# Nanobody design against ferrous iron transport protein A

The target is ferrous iron transport protein A from Actinomycetes, possibly a single domain of it.

Target sequence: MATPAEFLKATTSGTRVVVRHLIEDGRATDSLGYFHLADETHCVVATQRGLETIELAKVIAAKEIPPPPAPRPRAGSAPGSPE

Starting nanobody, numbered sequentially: EVQLVESGGGLVQAGGSLRLFCAASGFTVSTRLMAWLRQAPGKRREWVADIASNGNTNYADSVKDRFTISRDNAKNTVSLQMNSLKPEDTAIYFCARIDLSLVRNPQNLNEGAAYWGQGTQVTVSS

Backbone model:
């Protein structure tokens, strides 16, 4: 099984991912967005809040996730409409 | 000593093509994240294209479908094929080796350009 770092370094740009990683206070956080690029030590994920650079050594889990559902197409596709 | 030397720039009419070359010494290009950056007069340096060690590529929206980054591991070079050139592509183009640990502001990945060459001028006339 590939490590999370190996998964991310092999991931194609534009793949939607969630990356669980340690932050400075030792807690874990999730970065959800679109994989952009990586080098041997870091990756970059484009989140709704902007680009995030994540140290691969601090990544504890990562996976591809499906794209978000399309907006409802009927009478005016308003974001957040209940189904 | 790490050196990067760009070549292949020149004057070309709009709609034309150029191929840039980047010769690397002191390291192996296939083991690093490599990028083409460009800087037009009076503008900030812009990330144009990149190629990761696994072969994955990215392009700025302004150049995608027109530019192709590639590498030749036997010659230790990175290339940028530029087709359908526009006057707004006029700039000095730099080949860079990227180290993402140098990035402090994730919105400015150019901070990761650890090494770059002297650049090669591309001028696109209308």
């Amino acid at each position: 099984m590939a490590t999370p770092a190996e998964f991310l370094k092999a991931t194609t740009s534009g793949t939607r991912v969630v990356v669980r990683h340690l932050i400075e206070d030792g807690r874990a956080t999730d970065s959800l967005g679109y994989f952009h690029l990586a080098d041997e030590t870091h990756c970059v994920v484009a989140t709704q809040r902007g680009l995030e650079t994540i140290e691969l050594a601090k990544v504890i889990a990562a996976k591809e996730i499906p794209p978000p559902p399309a907006p409802r197409p009927r009478a005016g596709s308003a974001p957040g409409s209940p189904e | 000593e790490v050196q990067l030397v760009e070549s292949g720039g020149g004057l070309v009419q709009a709609g034309g093509s150029l191929r840039l070359f980047c010769a690397a010494s002191g390291f192996t290009v296939s083991t690093r994240l490599m990028a083409w950056l460009r800087q037009a007069p009076g503008k900030r340096r812009e990330w144009v294209a990149d190629i990761a060690s696994n072969g994955n590529t990215n392009y700025a929206d302004s150049v995608k479908d027109r530019f192709t980054i590639s590498r030749d591991n036997a010659k230790n070079t990175v290339s940028l094929q530029m087709n359908s050139l526009k006057p707004e592509d006029t700039a000095i183009y730099f080949c860079a080796r990227i180290d993402l640990s140098l990035v402090r502001n994730p919105q400015n990945l150019n901070e990761g350009a650890a090494y770059w060459g002297q650049g090669t001028q591309v001028t696109v006339s209308s």

All structures and binding changes here are computed predictions, not measurements.

1. The swap p.Gln107Gly, in the binder's CDR3 loop, is predicted to weaken binding greatly. Gln107 lies against target Leu51 and hydrogen-bonds to its backbone. Glycine, with no side chain, only grazes that residue, and binder Leu109 loses its contact with it too. The loop probably needs this hold on the target strand.

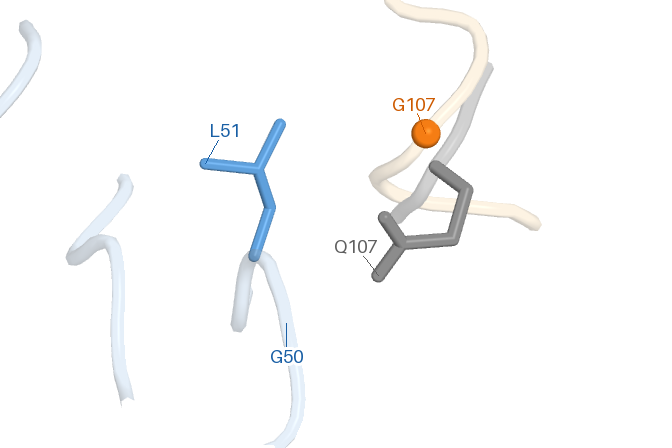
Close-up of p.Gln107Gly, with the old residue in gray, the new one in orange, and target Gly50 and Leu51 in blue. Only one of the repeated predictions is pictured each time, with dashes for its possible hydrogen bonds; the text goes by what most predictions agree on, which may be fewer bonds.

2. Combining p.Asn54Ile in CDR2 with p.Leu100Asn in CDR3 gives a mutant far inferior by the score. Asn54 hydrogen-bonds to the backbone of target Lys9, while Leu100 nestles among target Leu37, Ala38, Asp39, His42 and Val44. The mutant cannot be placed reliably. Isoleucine's side chain cannot hydrogen-bond and asparagine is a polar substitute for leucine, so either could be responsible.

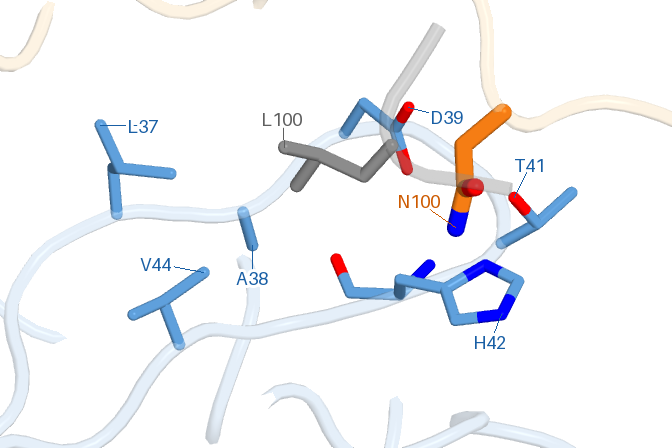
The p.Leu100Asn swap, overlaid on the earlier pose, near target Leu37, Asp39, His42 and Val44.

3. In CDR1, p.Leu33Ile is predicted to weaken binding. Leu33 rests against target Asp39, and isoleucine reaches target Leu37 and Ala38 as well. The added contacts do not explain the loss: touching more of the target need not mean fitting it better.

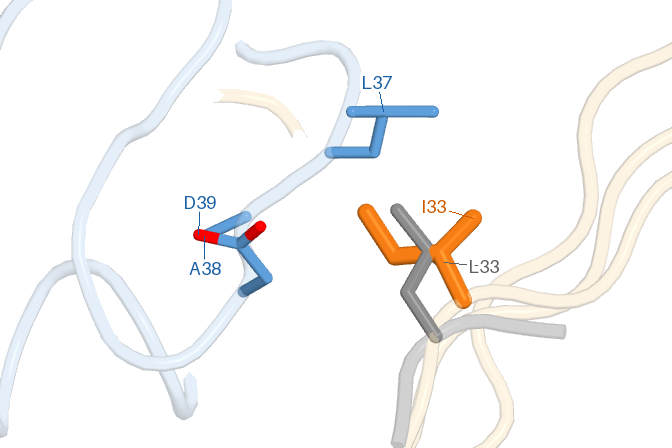
The p.Leu33Ile swap beside target Leu37, Ala38 and Asp39.

4. Together, p.Thr31Ser in CDR1 and p.Gln107Gly are predicted to weaken binding sharply. Thr31 only brushes target Glu40, whereas Gln107 holds target Leu51. No dependable pose emerges, but mutant 1 suggests that the glycine is enough to account for the drop.

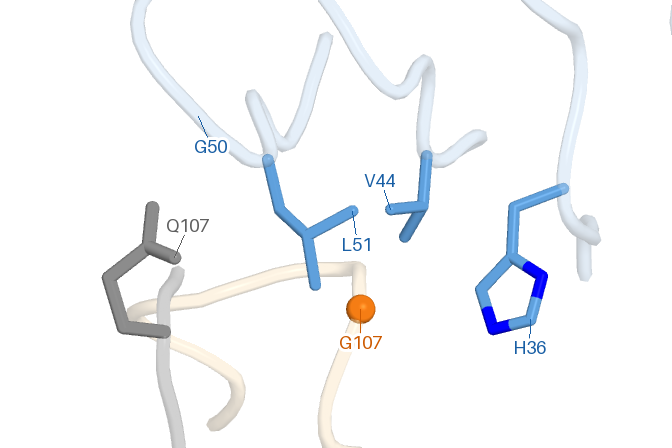
The p.Gln107Gly swap, overlaid on the earlier pose, with target His36, Val44, Gly50 and Leu51.

5. The CDR2 pair p.Ala52Met and p.Asn58Leu is far inferior by the score. Ala52 hardly reaches target Ala38, while Asn58 hydrogen-bonds to target Ser13 and the backbone of target His36. Both new side chains meet target Leu37, and Leu58 stays against His36, but the hydrogen bonds are gone. Nonpolar contact may be a poor trade for them, though methionine's bulk could also matter.

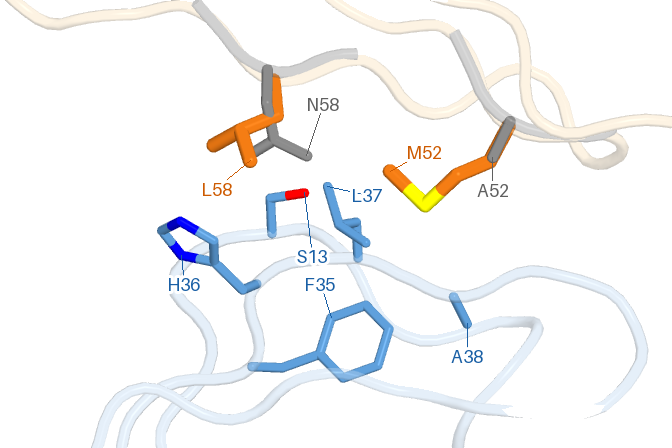
The p.Asn58Leu and p.Ala52Met swaps near target Ser13, His36, Leu37 and Ala38.

6. With p.Asp50Tyr in CDR2 and p.Gln107Glu, predicted binding is much weaker. Binder Asp50 skims target Leu37, and the mutant's placement is uncertain. Tyrosine may crowd the interface. Glutamate has glutamine's shape but adds a charge and lacks its hydrogen-bond donor, which may break the link to the backbone of target Leu51.

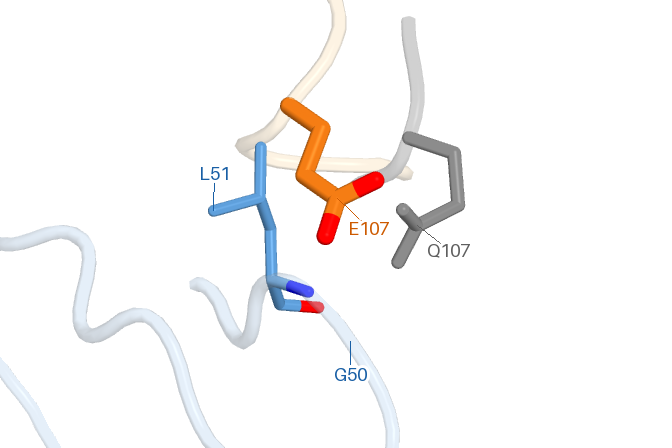
The p.Gln107Glu swap, overlaid on the earlier pose, beside target Gly50 and Leu51.

7. The CDR3 swap p.Val103His is predicted to weaken binding greatly. Val103 makes only glancing contact with target Thr53, and the mutant has no trustworthy pose. So slight a contact does not explain the result, although a larger, polar ring might disturb the loop.

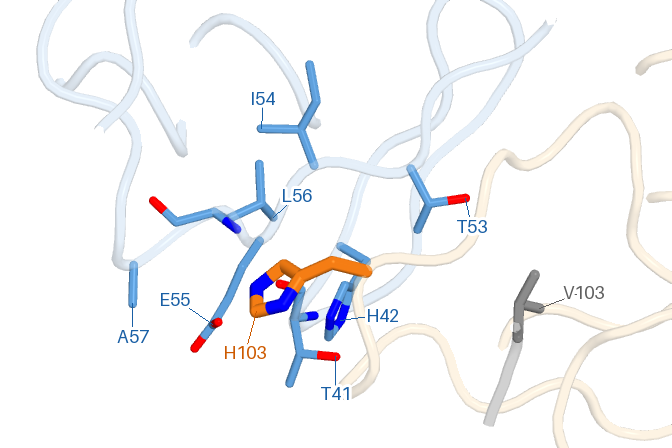
The p.Val103His swap near target Thr41, His42 and Thr53 through Ala57.

8. A mutant with p.Leu100Ile and p.Leu109Val, both in CDR3, is far inferior by the score. Leu100 covers the patch around target Leu37 and Val44, and Leu109 leans on target Val44 and Leu51. The new contacts are unresolved. Both replacements remain hydrophobic but branch nearer the backbone, suggesting that shape or reach matters at one or both sites.

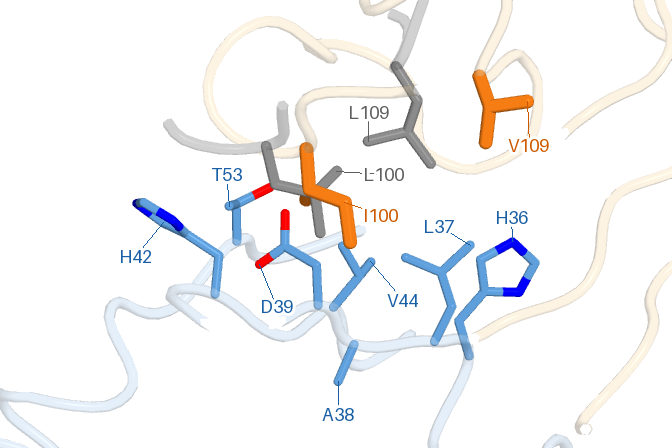
The p.Leu100Ile and p.Leu109Val swaps with target His36 through Asp39, His42 and Val44.

9. On its own, p.Asn58Ser is predicted to weaken binding severely. Asn58 bridges target Ser13 and His36, and the mutant cannot be positioned with confidence. Serine is also polar but is probably too short to span these partners.

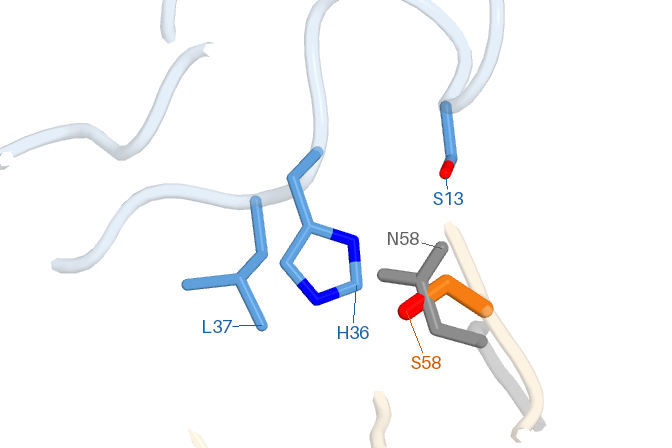
The p.Asn58Ser swap beside target Ser13, His36 and Leu37.

10. In CDR2, p.Ala52Ser is predicted to strengthen binding, and this mutant replaces the starting design as the running best. Alanine grazes target Ala38, and serine lightly touches both it and target Leu37. Nearby, binder Asn56 gains contact with target Thr12. The hydroxyl makes no modelled hydrogen bond to the target, so the benefit may come from a subtle settling of the loop.

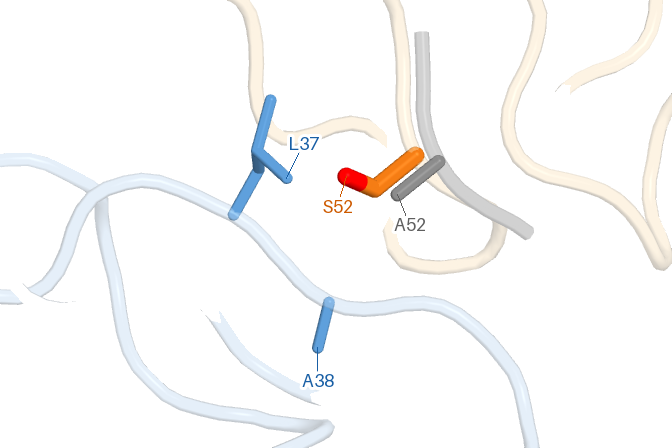
The p.Ala52Ser swap beside target Leu37 and Ala38.

11. Adding p.Leu109Val to the running best is predicted to weaken binding greatly. Leu109 now rests on target Leu51, while the valine mutant yields no reliable complex. The shorter side chain probably cannot supply the same hydrophobic contact. This swap alone could explain mutant 8.

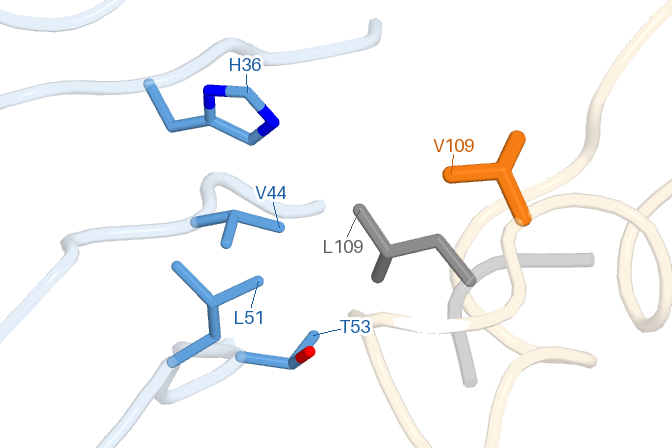
The p.Leu109Val swap with target His36, Val44, Leu51 and Thr53.

12. The pair p.Asn54His in CDR2 and p.Ser101His in CDR3 is superior by the score, and both join Ser52 in the running best. His54 keeps the hydrogen bond to the backbone of target Lys9 and also lies against target Lys9 and Ala10. His101 brushes target Thr41 and His42, as serine does, and now Asp39 too. Binder Asn56 loses its contact with target Thr12. A ring that offers both hydrogen bonding and extra surface plausibly suits position 54, but neither swap is tested alone.

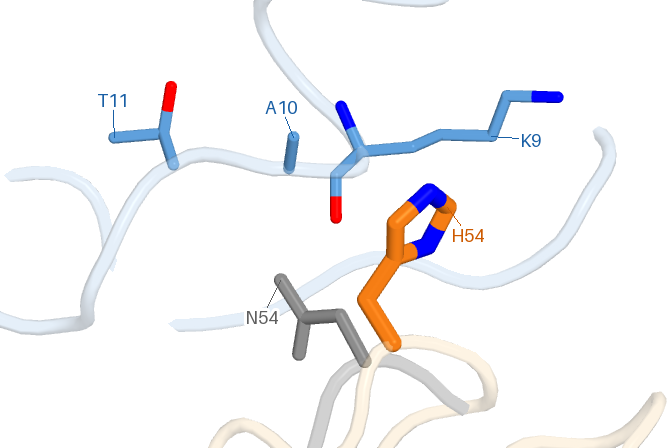
The p.Asn54His swap beside target Lys9, Ala10 and Thr11.

13. The reversion p.His101Ser, combined with p.Gln107Gly, is far inferior to the running best by the score. His101 touches the target only lightly, whereas Gln107 bonds to target Leu51. The new pose is uncertain. Because the glycine is damaging by itself, this says little about the value of His101.

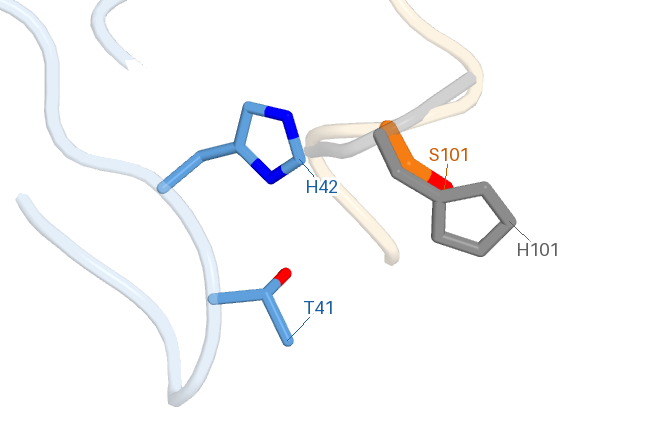
The p.His101Ser swap near target Thr41 and His42.

14. Alone, p.Thr31Ser leaves predicted binding essentially unchanged and is not carried forward. Either side chain scarcely reaches target Glu40, so threonine's methyl group seems dispensable. This supports attributing the loss in mutant 4 to the glycine.

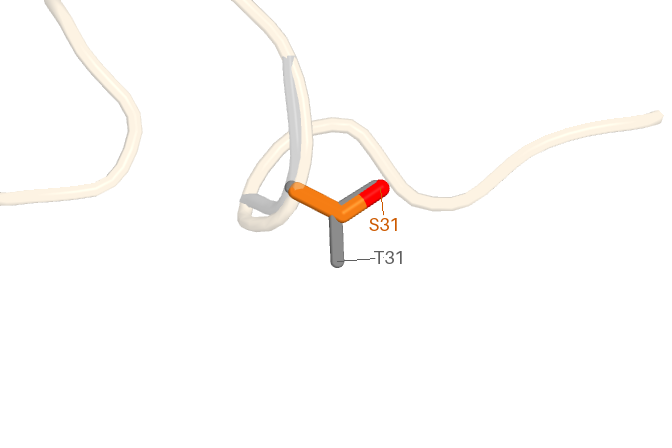
The p.Thr31Ser swap, with no target residue close enough to be drawn.

15. Pairing p.Leu100Ile with p.Leu109Phe is predicted to weaken binding sharply. Leu100 occupies its broad patch and Leu109 meets target Leu51, but neither replacement can be placed reliably. Isoleucine's branching or phenylalanine's bulk may spoil the fit, and their effects cannot be separated.

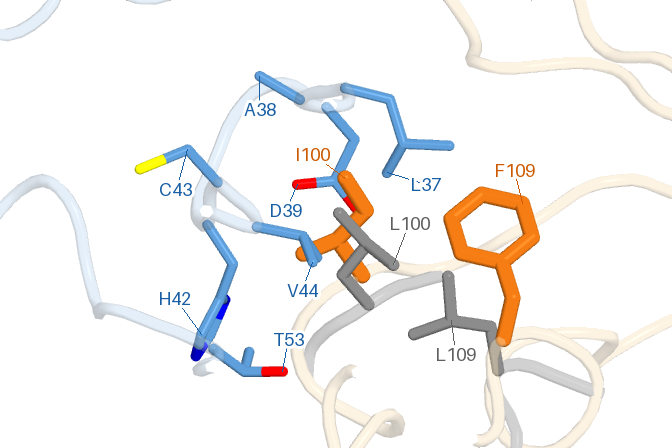
The p.Leu100Ile and p.Leu109Phe swaps, overlaid on the earlier pose, near target Leu37, His42, Val44 and Thr53.

16. The CDR3 swaps p.Ile98Val and p.Leu109Asn give a mutant far inferior by the score. Ile98 only skims target Asp39, while Leu109 sits against target Leu51. No convincing pose is found. A polar amide would be a poor partner for that leucine, although the valine may contribute to the loss.

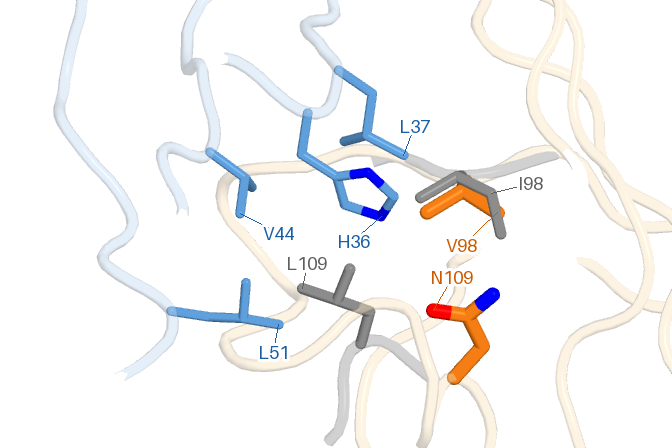
The p.Leu109Asn and p.Ile98Val swaps, overlaid on the earlier pose, with target His36, Leu37, Val44 and Leu51.

The overall best is mutant 12, carrying p.Ala52Ser, p.Asn54His and p.Ser101His. It is far superior to the start by the score, and its interface is modelled with confidence.

Final sequence: EVQLVESGGGLVQAGGSLRLFCAASGFTVSTRLMAWLRQAPGKRREWVADISSHGNTNYADSVKDRFTISRDNAKNTVSLQMNSLKPEDTAIYFCARIDLHLVRNPQNLNEGAAYWGQGTQVTVSS

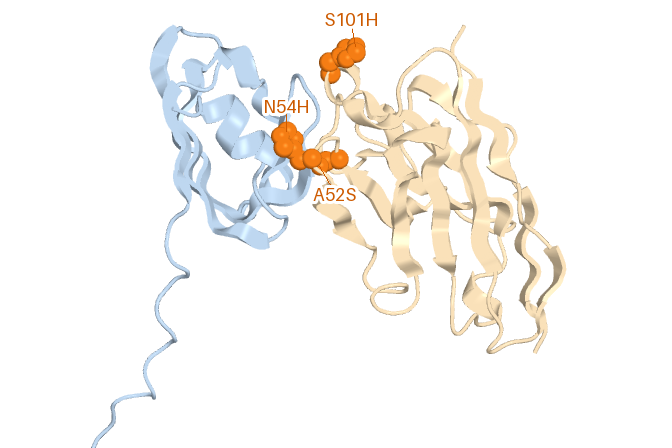
The final complex, with the target pale blue, the binder pale orange, and side chains that differ from the start as orange spheres.

The predictions favor a binder that combines hydrogen bonds to the target's backbone with closely fitted hydrophobic contacts. In CDR3, that means leucine at 100 on the patch around target Leu37 and Val44, with its backbone bonded to target Asp39. It also means glutamine at 107 and leucine at 109 against target Leu51.

In CDR2, they favor polar side chains: Asn58 bridging target Ser13 and His36, a small serine at 52, and histidine at 54 against target Lys9 and Ala10, the last supported only together with binder His101. The final model also bonds binder Asn56 to the backbone of target Ala10 and Thr11, and binder Ser53 to target Glu40. Binder Asp99 remains near the like-charged target Asp39. No mutant tests these three binder positions.

Binder position 31 tolerates serine. The predictions argue against shortening binder residues 58, 107 or 109, and against isoleucine at 33 or histidine at 103. Replacing Leu100 also looks risky, though it is changed only alongside other swaps.